Client: The target is a DUF4367 domain-containing protein from Clostridiaceae.

Target sequence: MKKNASILLLIALAFTLLACKKDIPEAAYMDFITQLEEMNFSVNAEVTDKDILQGERRWLTVNETEHITVYLYDSGSSMEKDASNIDEGGTGYHNGNDSVEISWVSYPHFYKTDNIIILYVGEDETMIHALEDILGDQFAGYQG

Starting nanobody: EVQLVESGGGLVQAGGSLRLSCVASGITIGGNTMAWYRQPPGNERDWVATITILFMLYADSVKGRFTVSRDNAKNTLYLQMNSLEPEDTATYYCWDENYKIWGQGTLVTVSS

The predicted pose of the binder on its target:
């Protein structure tokens, strides 16, 4: 495996790491979806492969046009550890062994609660305001 | 038939620019994780850039000079290569991670 293809390596390692299963609490994740739906957003959710962050990933399509990634962790402390690896601007991820610089396709917005990290990459003000109402302030990313 | 076909390679002087295309047929690239690799003459295939639905990643040797992008309406992946150096001389290959397929490659030669 080429060292500089870390995303492809992380995808392959995710399959290997899934052999060591843990129960992941989903209550905060389901509450988040419920709150979006109560605000009249339609949500379609899929389980997808891991990317840069270590959490299990869910891919949400909201109102058929916007996309949100949710990362689920086995505990709040695991979530906080991975969240601390993200630079304030949301363009760097540094976990002690690996260092990755990220060029987002739009503006990243990182939120966290309980055992989940929520990432919105986009510019839609309605979506940003809804996420702030549900989750509070971003902990990383573009602040506007 | 499922194919990725690269084009846009050629001979260019150092400091010049080229835009590579990778047209997919038989599959829809959509938000797939896709990548560009290059194989310099007599060397191994090296990673250049990756695009996902959310972000792009670049090898250190090309950061700031190369840009990966895609046009889903044309089912095409692009590599814009600026400030080309002789060390960029290689056959460039397109890769779709979701379908596990390679293109046939396009040769880029950068002369000094």
């Amino acid at each position: 495996m080429k060292k500089n293809a870390s995303i492809l390596l992380l995808i392959a390692l995710a399959f290997t790491l899934l052999a060591c299963k843990k129960d992941i609490p989903e209550a905060a994740y389901m509450d988040f979806i419920t709150q979006l739906e109560e605000m009249n957003f339609s949500v379609n959710a899929e389980v997808t492969d891991k990317d840069i962050l270590q959490g299990e990933r869910r891919w949400l399509t909201v109102n058929e046009t916007e996309h949100i990634t949710v990362y689920l962790y086995d505990s709040g402390s695991s979530m906080e550890k991975d969240a601390s690896n993200i630079d304030e601007g949301g363009t760097g991820y540094h976990n002690g062994n690996d260092s990755v610089e990220i060029s987002w396709v739009s503006y990243p917005h990182f939120y966290k609660t309980d055992n989940i990290i929520i990432l919105y990459v986009g510019e839609d003000e309605t979506m940003i305001h809804a996420l702030e109402d549900i989750l509070g302030d971003q902990f990383a990313g573009y602040q506007g | 038939e499922v194919q990725l076909v690269e084009s846009g390679g050629g001979l260019v002087q150092a400091g010049g620019s080229l835009r590579l295309s990778c047209v997919a047929s038989g599959i829809t690239i959509g938000g797939n994780t896709m990548a560009w690799y290059r194989q310099p003459p007599g060397n191994e295939r090296d990673w250049v850039a990756t695009i996902t639905i959310l972000f792009m990643l670049y090898a250190d040797s090309v950061k700031g000079r190369f840009t990966v992008s895609r046009d889903n309406a044309k089912n095409t992946l692009y590599l814009q290569m600026n400030s080309l150096e002789p060390e960029d001389t290689a056959t460039y290959y397109c890769w779709d991670e979701n379908y596990k397929i390679w293109g046939q490659g396009t040769l880029v030669t950068v002369s000094s």

Consultant: All structures and binding effects here are computed predictions, not measurements.

Client: Numbering each chain sequentially, the first step is L54→F/L57→F in the nanobody's CDR2. L54 rests against target W59, W104 and V121, with a backbone hydrogen bond to V105; L57 grazes target V100, E101 and I102. What happens?

Consultant: Computed binding goes down sharply, with no reliable pose. A ring may crowd position 54, but the substitutions aren't separated.

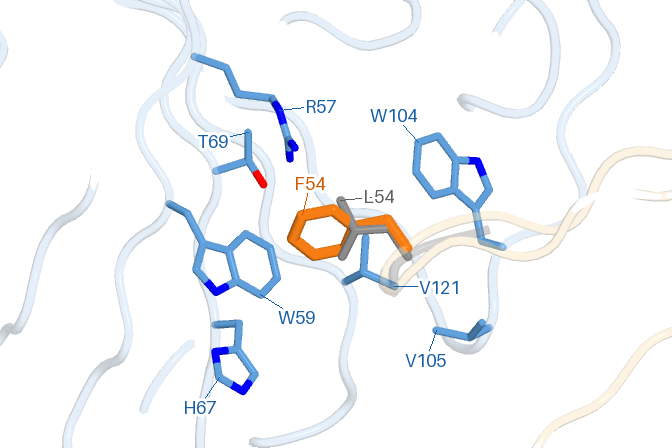
L54→F overlaid on the earlier pose near target W59, W104 and V121, with the old side chain gray, the new orange and target residues blue. Dashes in these pictures mark polar contacts in a single prediction; only those that persist from model to model count as bonds in the text.

Client: What about M56→H/E97→V? M56 touches target S103 and bonds to its backbone; E97, in CDR3, has no steady contact.

Consultant: The predicted effect is strongly negative. No dependable pose emerges, and the old contacts don't explain why.

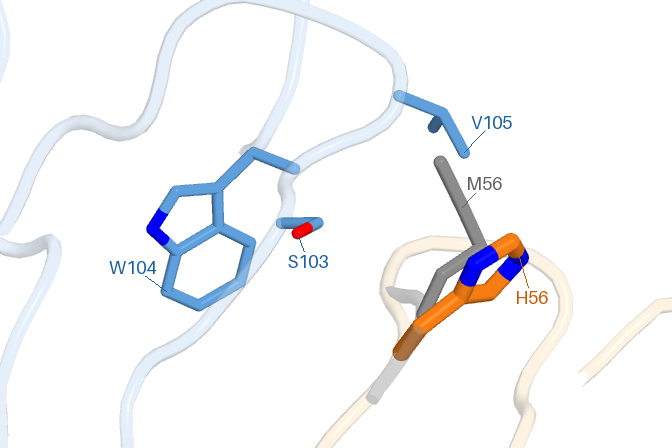
M56→H beside target S103, W104 and V105.

Client: And L54→Y/F55→L? L54 has its tryptophan contacts, and F55 lies against target I52, I102 and W104.

Consultant: This is expected to be a much weaker binder, with no convincing placement. Tyrosine may be too bulky at 54, though F55's ring is lost too.

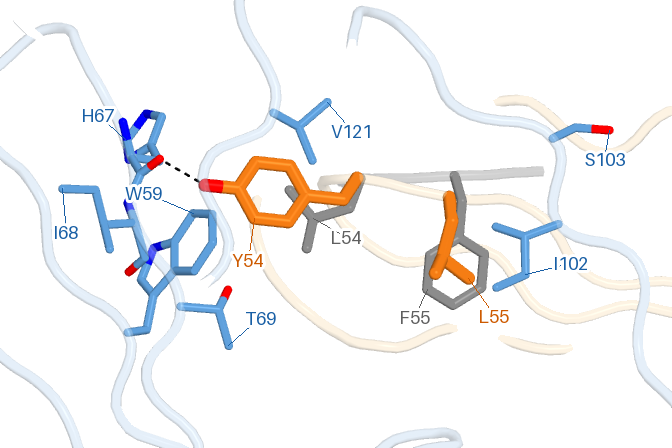
L54→Y/F55→L near target W59, H67, I102 and V121.

Client: How does L54→I/F55→A fare, at those same hydrophobic contacts?

Consultant: Computed binding goes up, and this becomes the parent sequence. I54 keeps leucine's contacts, while A55 touches only target W104. The pose shifts: binder L57 settles against target V100, Y58 gains a backbone hydrogen bond to target E101, and E97 nears the like-charged target D49. Less bulk may let the loop lie closer along the target strand, but neither substitution earns sole credit.

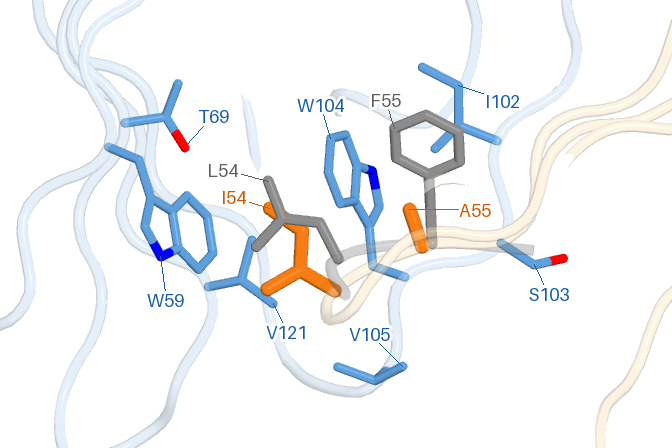
L54→I/F55→A among target W59, I102, W104 and V121.

Client: Next is L57→N/K100→R. L57 now contacts target I52, V100 and I102, and CDR3's K100 forms a salt bridge with target D49.

Consultant: The predicted effect is heavily negative, leaving no trustworthy pose. Arginine keeps the charge, so I suspect the polar asparagine on a hydrophobic patch.

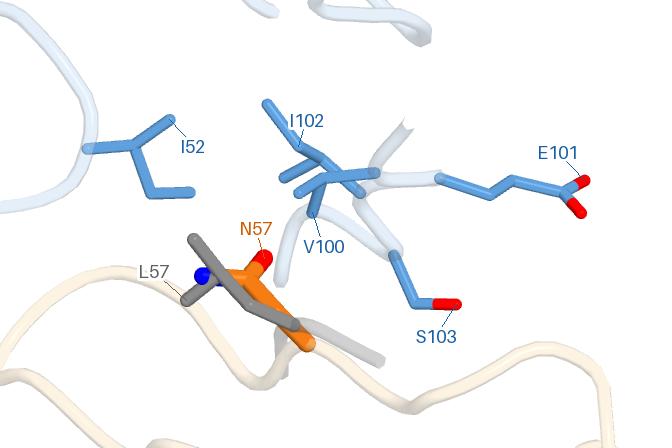
L57→N near target I52, V100 and I102.

Client: What about M56→H/A59→I? M56 still meets target S103, and A59 brushes target S99.

Consultant: Computed binding is about unchanged, so the parent sequence stays. H56 loses the packing but keeps the backbone bond, and I59 still only brushes S99. The backbone seems to matter most at 56.

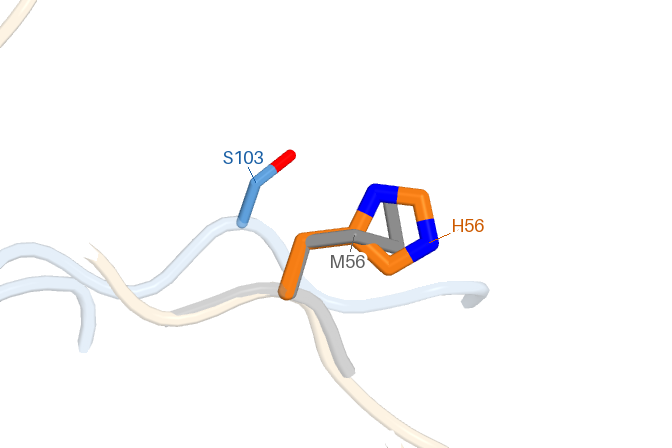
M56→H beside target S103, with the old binder overlaid on the new pose.

Client: And I54→F/A55→L? I54 sits against target W59, W104 and V121, and A55 against W104.

Consultant: Computed binding drops steeply, and the pose is uncertain. Both side chains grow, plausibly overfilling the space around the tryptophans.

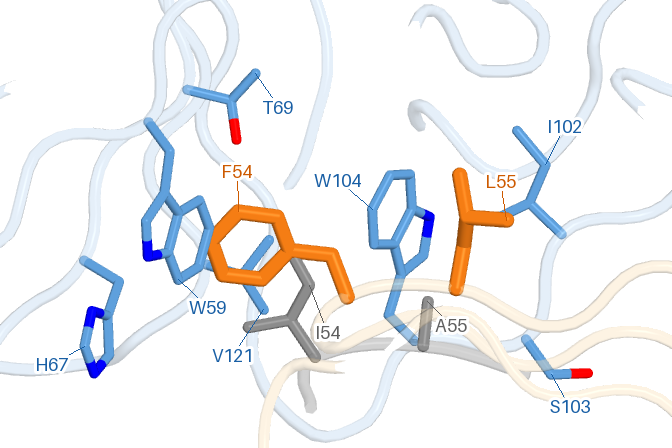
I54→F/A55→L among target W59, I102, W104 and V121.

Client: Then T50→S/E97→N? T50, in CDR2, has no steady contact; E97 presses against target D49.

Consultant: The predicted effect is positive, giving a new parent sequence. S50 also lacks steady contact, and N97 just grazes D49. Relieving repulsion between two acids is the likely reason, though serine could contribute indirectly.

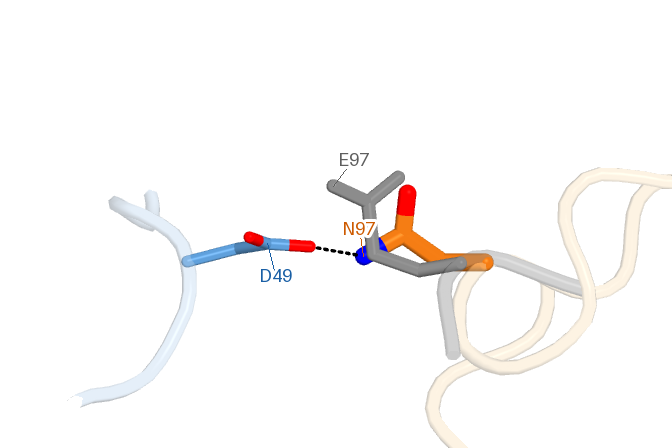
E97→N beside target D49.

Client: What does A55→Q/Y58→P do? A55 touches target W104, and Y58 bonds to the backbone of target E101.

Consultant: It is expected to be a far weaker binder, without a credible pose. Proline lacks a backbone NH and could disrupt strand pairing; glutamine may also be too large.

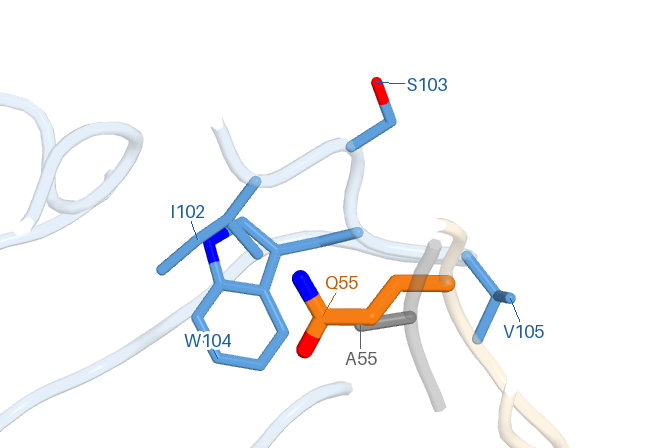
A55→Q overlaid on the earlier pose near target I102 and W104.

Client: And A55→E/Y58→F, at the same W104 and E101 contacts?

Consultant: Computed binding goes far down, with no settled pose. Phenylalanine can still make the backbone bond, so a charge on the hydrophobic surface is the likelier problem.

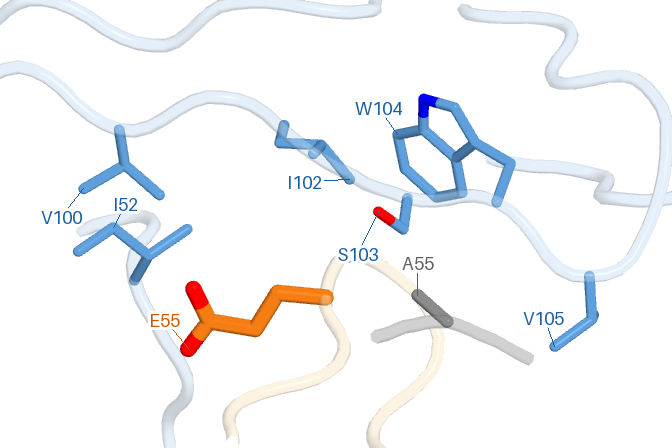
A55→E near target I52, I102 and W104.

Client: How about A55→G/Y58→I, again facing target W104 and E101?

Consultant: The predicted effect is strongly negative, and placement is unreliable. Glycine removes the methyl contact and may loosen the loop. However, all three of these pairs replace Y58, so its loss could also explain them.

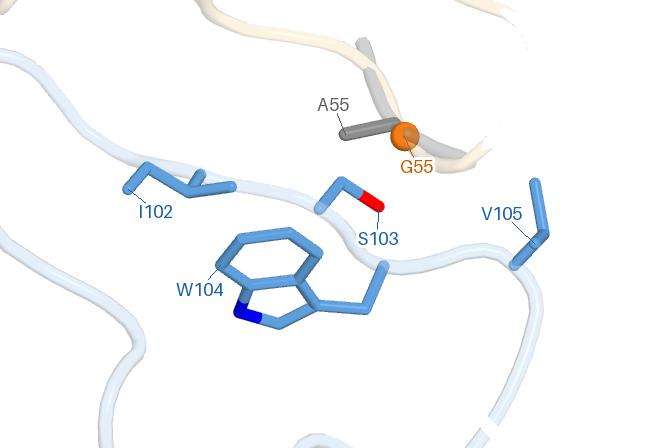
A55→G near target I102, S103 and W104.

Client: Next comes L57→Q/Y58→H. L57 covers target I52, V100 and I102, beside Y58's backbone bond to E101.

Consultant: Expect a much weaker binder, with no dependable pose. Glutamine probably suits that nonpolar patch poorly, although histidine may share the blame.

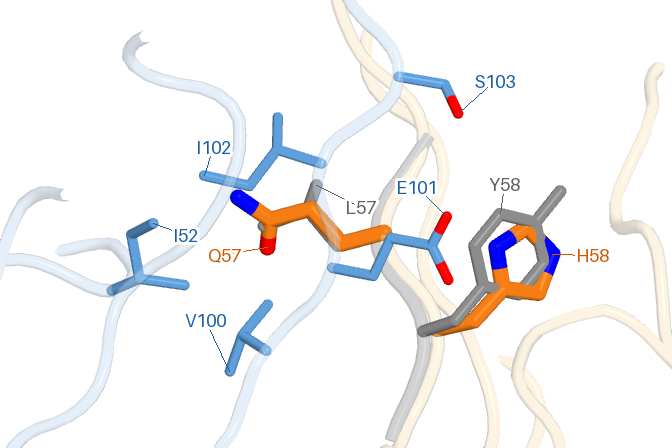
L57→Q/Y58→H overlaid on the earlier pose near target I52, V100, E101 and I102.

Client: What about I53→M/L57→F? I53, in CDR2, now only skims target W59 and V105, while L57 covers that same patch.

Consultant: Computed binding goes up, and both substitutions enter the parent sequence. M53 lies against target W59 and H67, and F57 retains I52, V100 and I102. Methionine's reach and the broader ring may each add hydrophobic contact. L57→F also appeared in the first step, which suggests its partner substitution or the earlier pose was the trouble there.

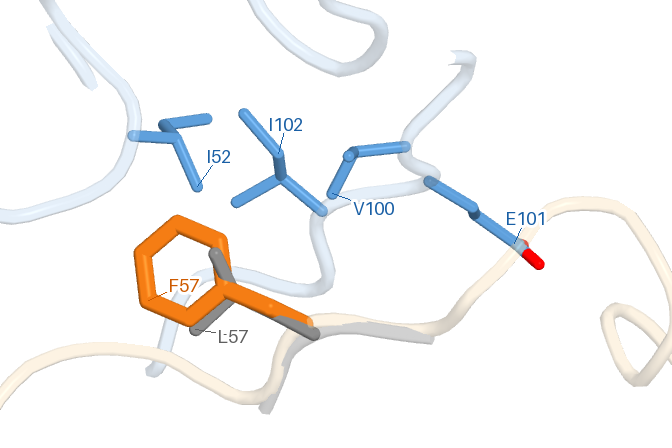
L57→F against target I52, V100 and I102.

Client: And I54→L/F57→D? I54 contacts target W59, W104 and V121; F57 contacts target I52, V100 and I102.

Consultant: The predicted effect is severely negative, with no reliable pose. Leucine made those contacts in the starting design, so burying aspartate's charge is the stronger suspect.

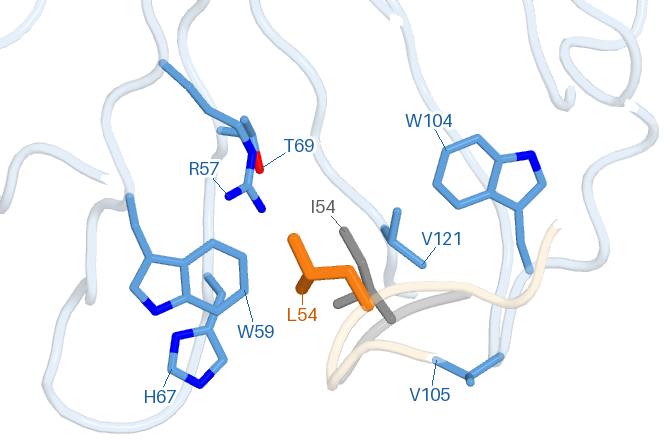
I54→L overlaid on the earlier pose near target W59, W104 and V121.

Client: What happens with I54→R/F57→K, on those same two patches?

Consultant: Computed binding falls a long way, and no convincing pose remains. Both hydrophobic anchors become charged, and burying them would probably cost too much.

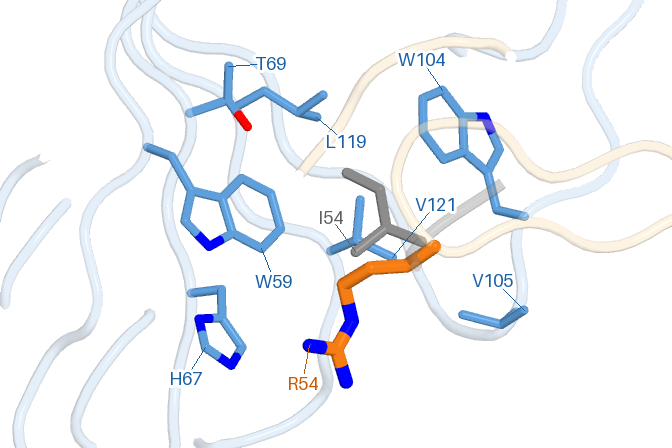
I54→R near target W59, W104, L119 and V121.

Client: And A55→V/K100→G? A55 meets target W104, and binder K100 pairs with target D49.

Consultant: This is expected to be a far weaker binder, its pose unresolved. Glycine cannot make the salt bridge, and valine may crowd W104; either could be responsible.

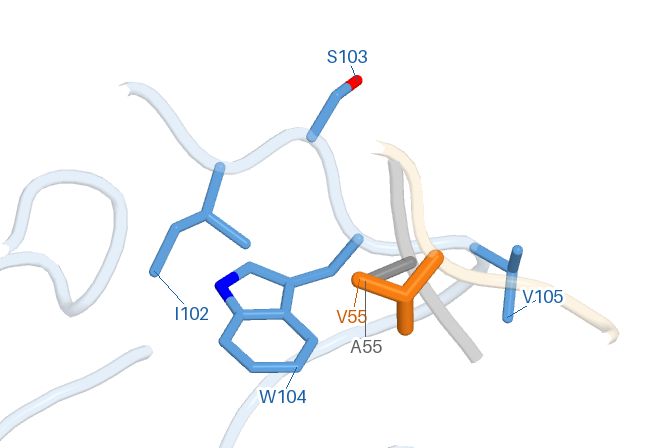
A55→V overlaid on the earlier pose near target I102 and W104.

Client: Which design comes out best?

Consultant: The one carrying T50→S/I53→M/L54→I/F55→A/L57→F/E97→N. It is expected to be a far stronger binder than the start, with moderate confidence in the modelled interface.

Final sequence: EVQLVESGGGLVQAGGSLRLSCVASGITIGGNTMAWYRQPPGNERDWVASITMIAMFYADSVKGRFTVSRDNAKNTLYLQMNSLEPEDTATYYCWDNNYKIWGQGTLVTVSS

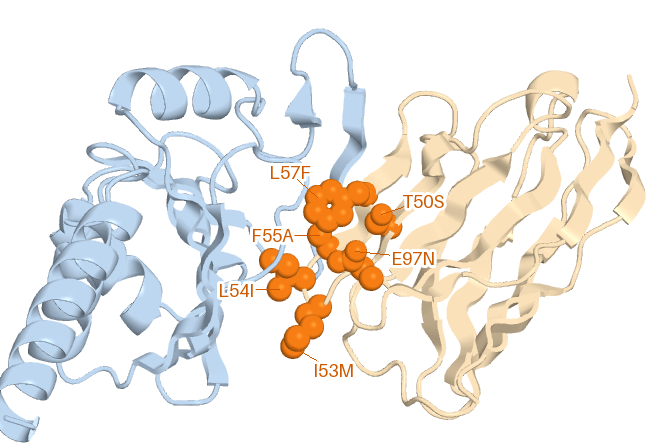
The final complex, with the target pale blue, the binder pale orange and side chains that differ from the start as orange spheres.

Client: So what does this target want from a binder?

Consultant: The predictions favor a CDR2 that runs along the target's strand, with binder positions 54, 56 and 58 making backbone hydrogen bonds to target V105, S103 and E101. Hydrophobic side chains flank it: methionine at 53 against target W59 and H67, a branched aliphatic residue at 54 against W59, W104 and V121, a small alanine at 55 against W104, and phenylalanine or leucine at 57 over I52, V100 and I102. Framework W47, D60 and K63 add contacts with target V100, S99 and E101, respectively.

Near target D49, they favor a neutral hydrogen-bonding residue at binder 97, as N97 is in the final model, and lysine at 100 for the salt bridge. They disfavor rings at 54, larger side chains at 55, polar or charged residues on either hydrophobic patch, an acid at 97 and replacing Y58. Since every substitution comes paired with another, these preferences remain inferences.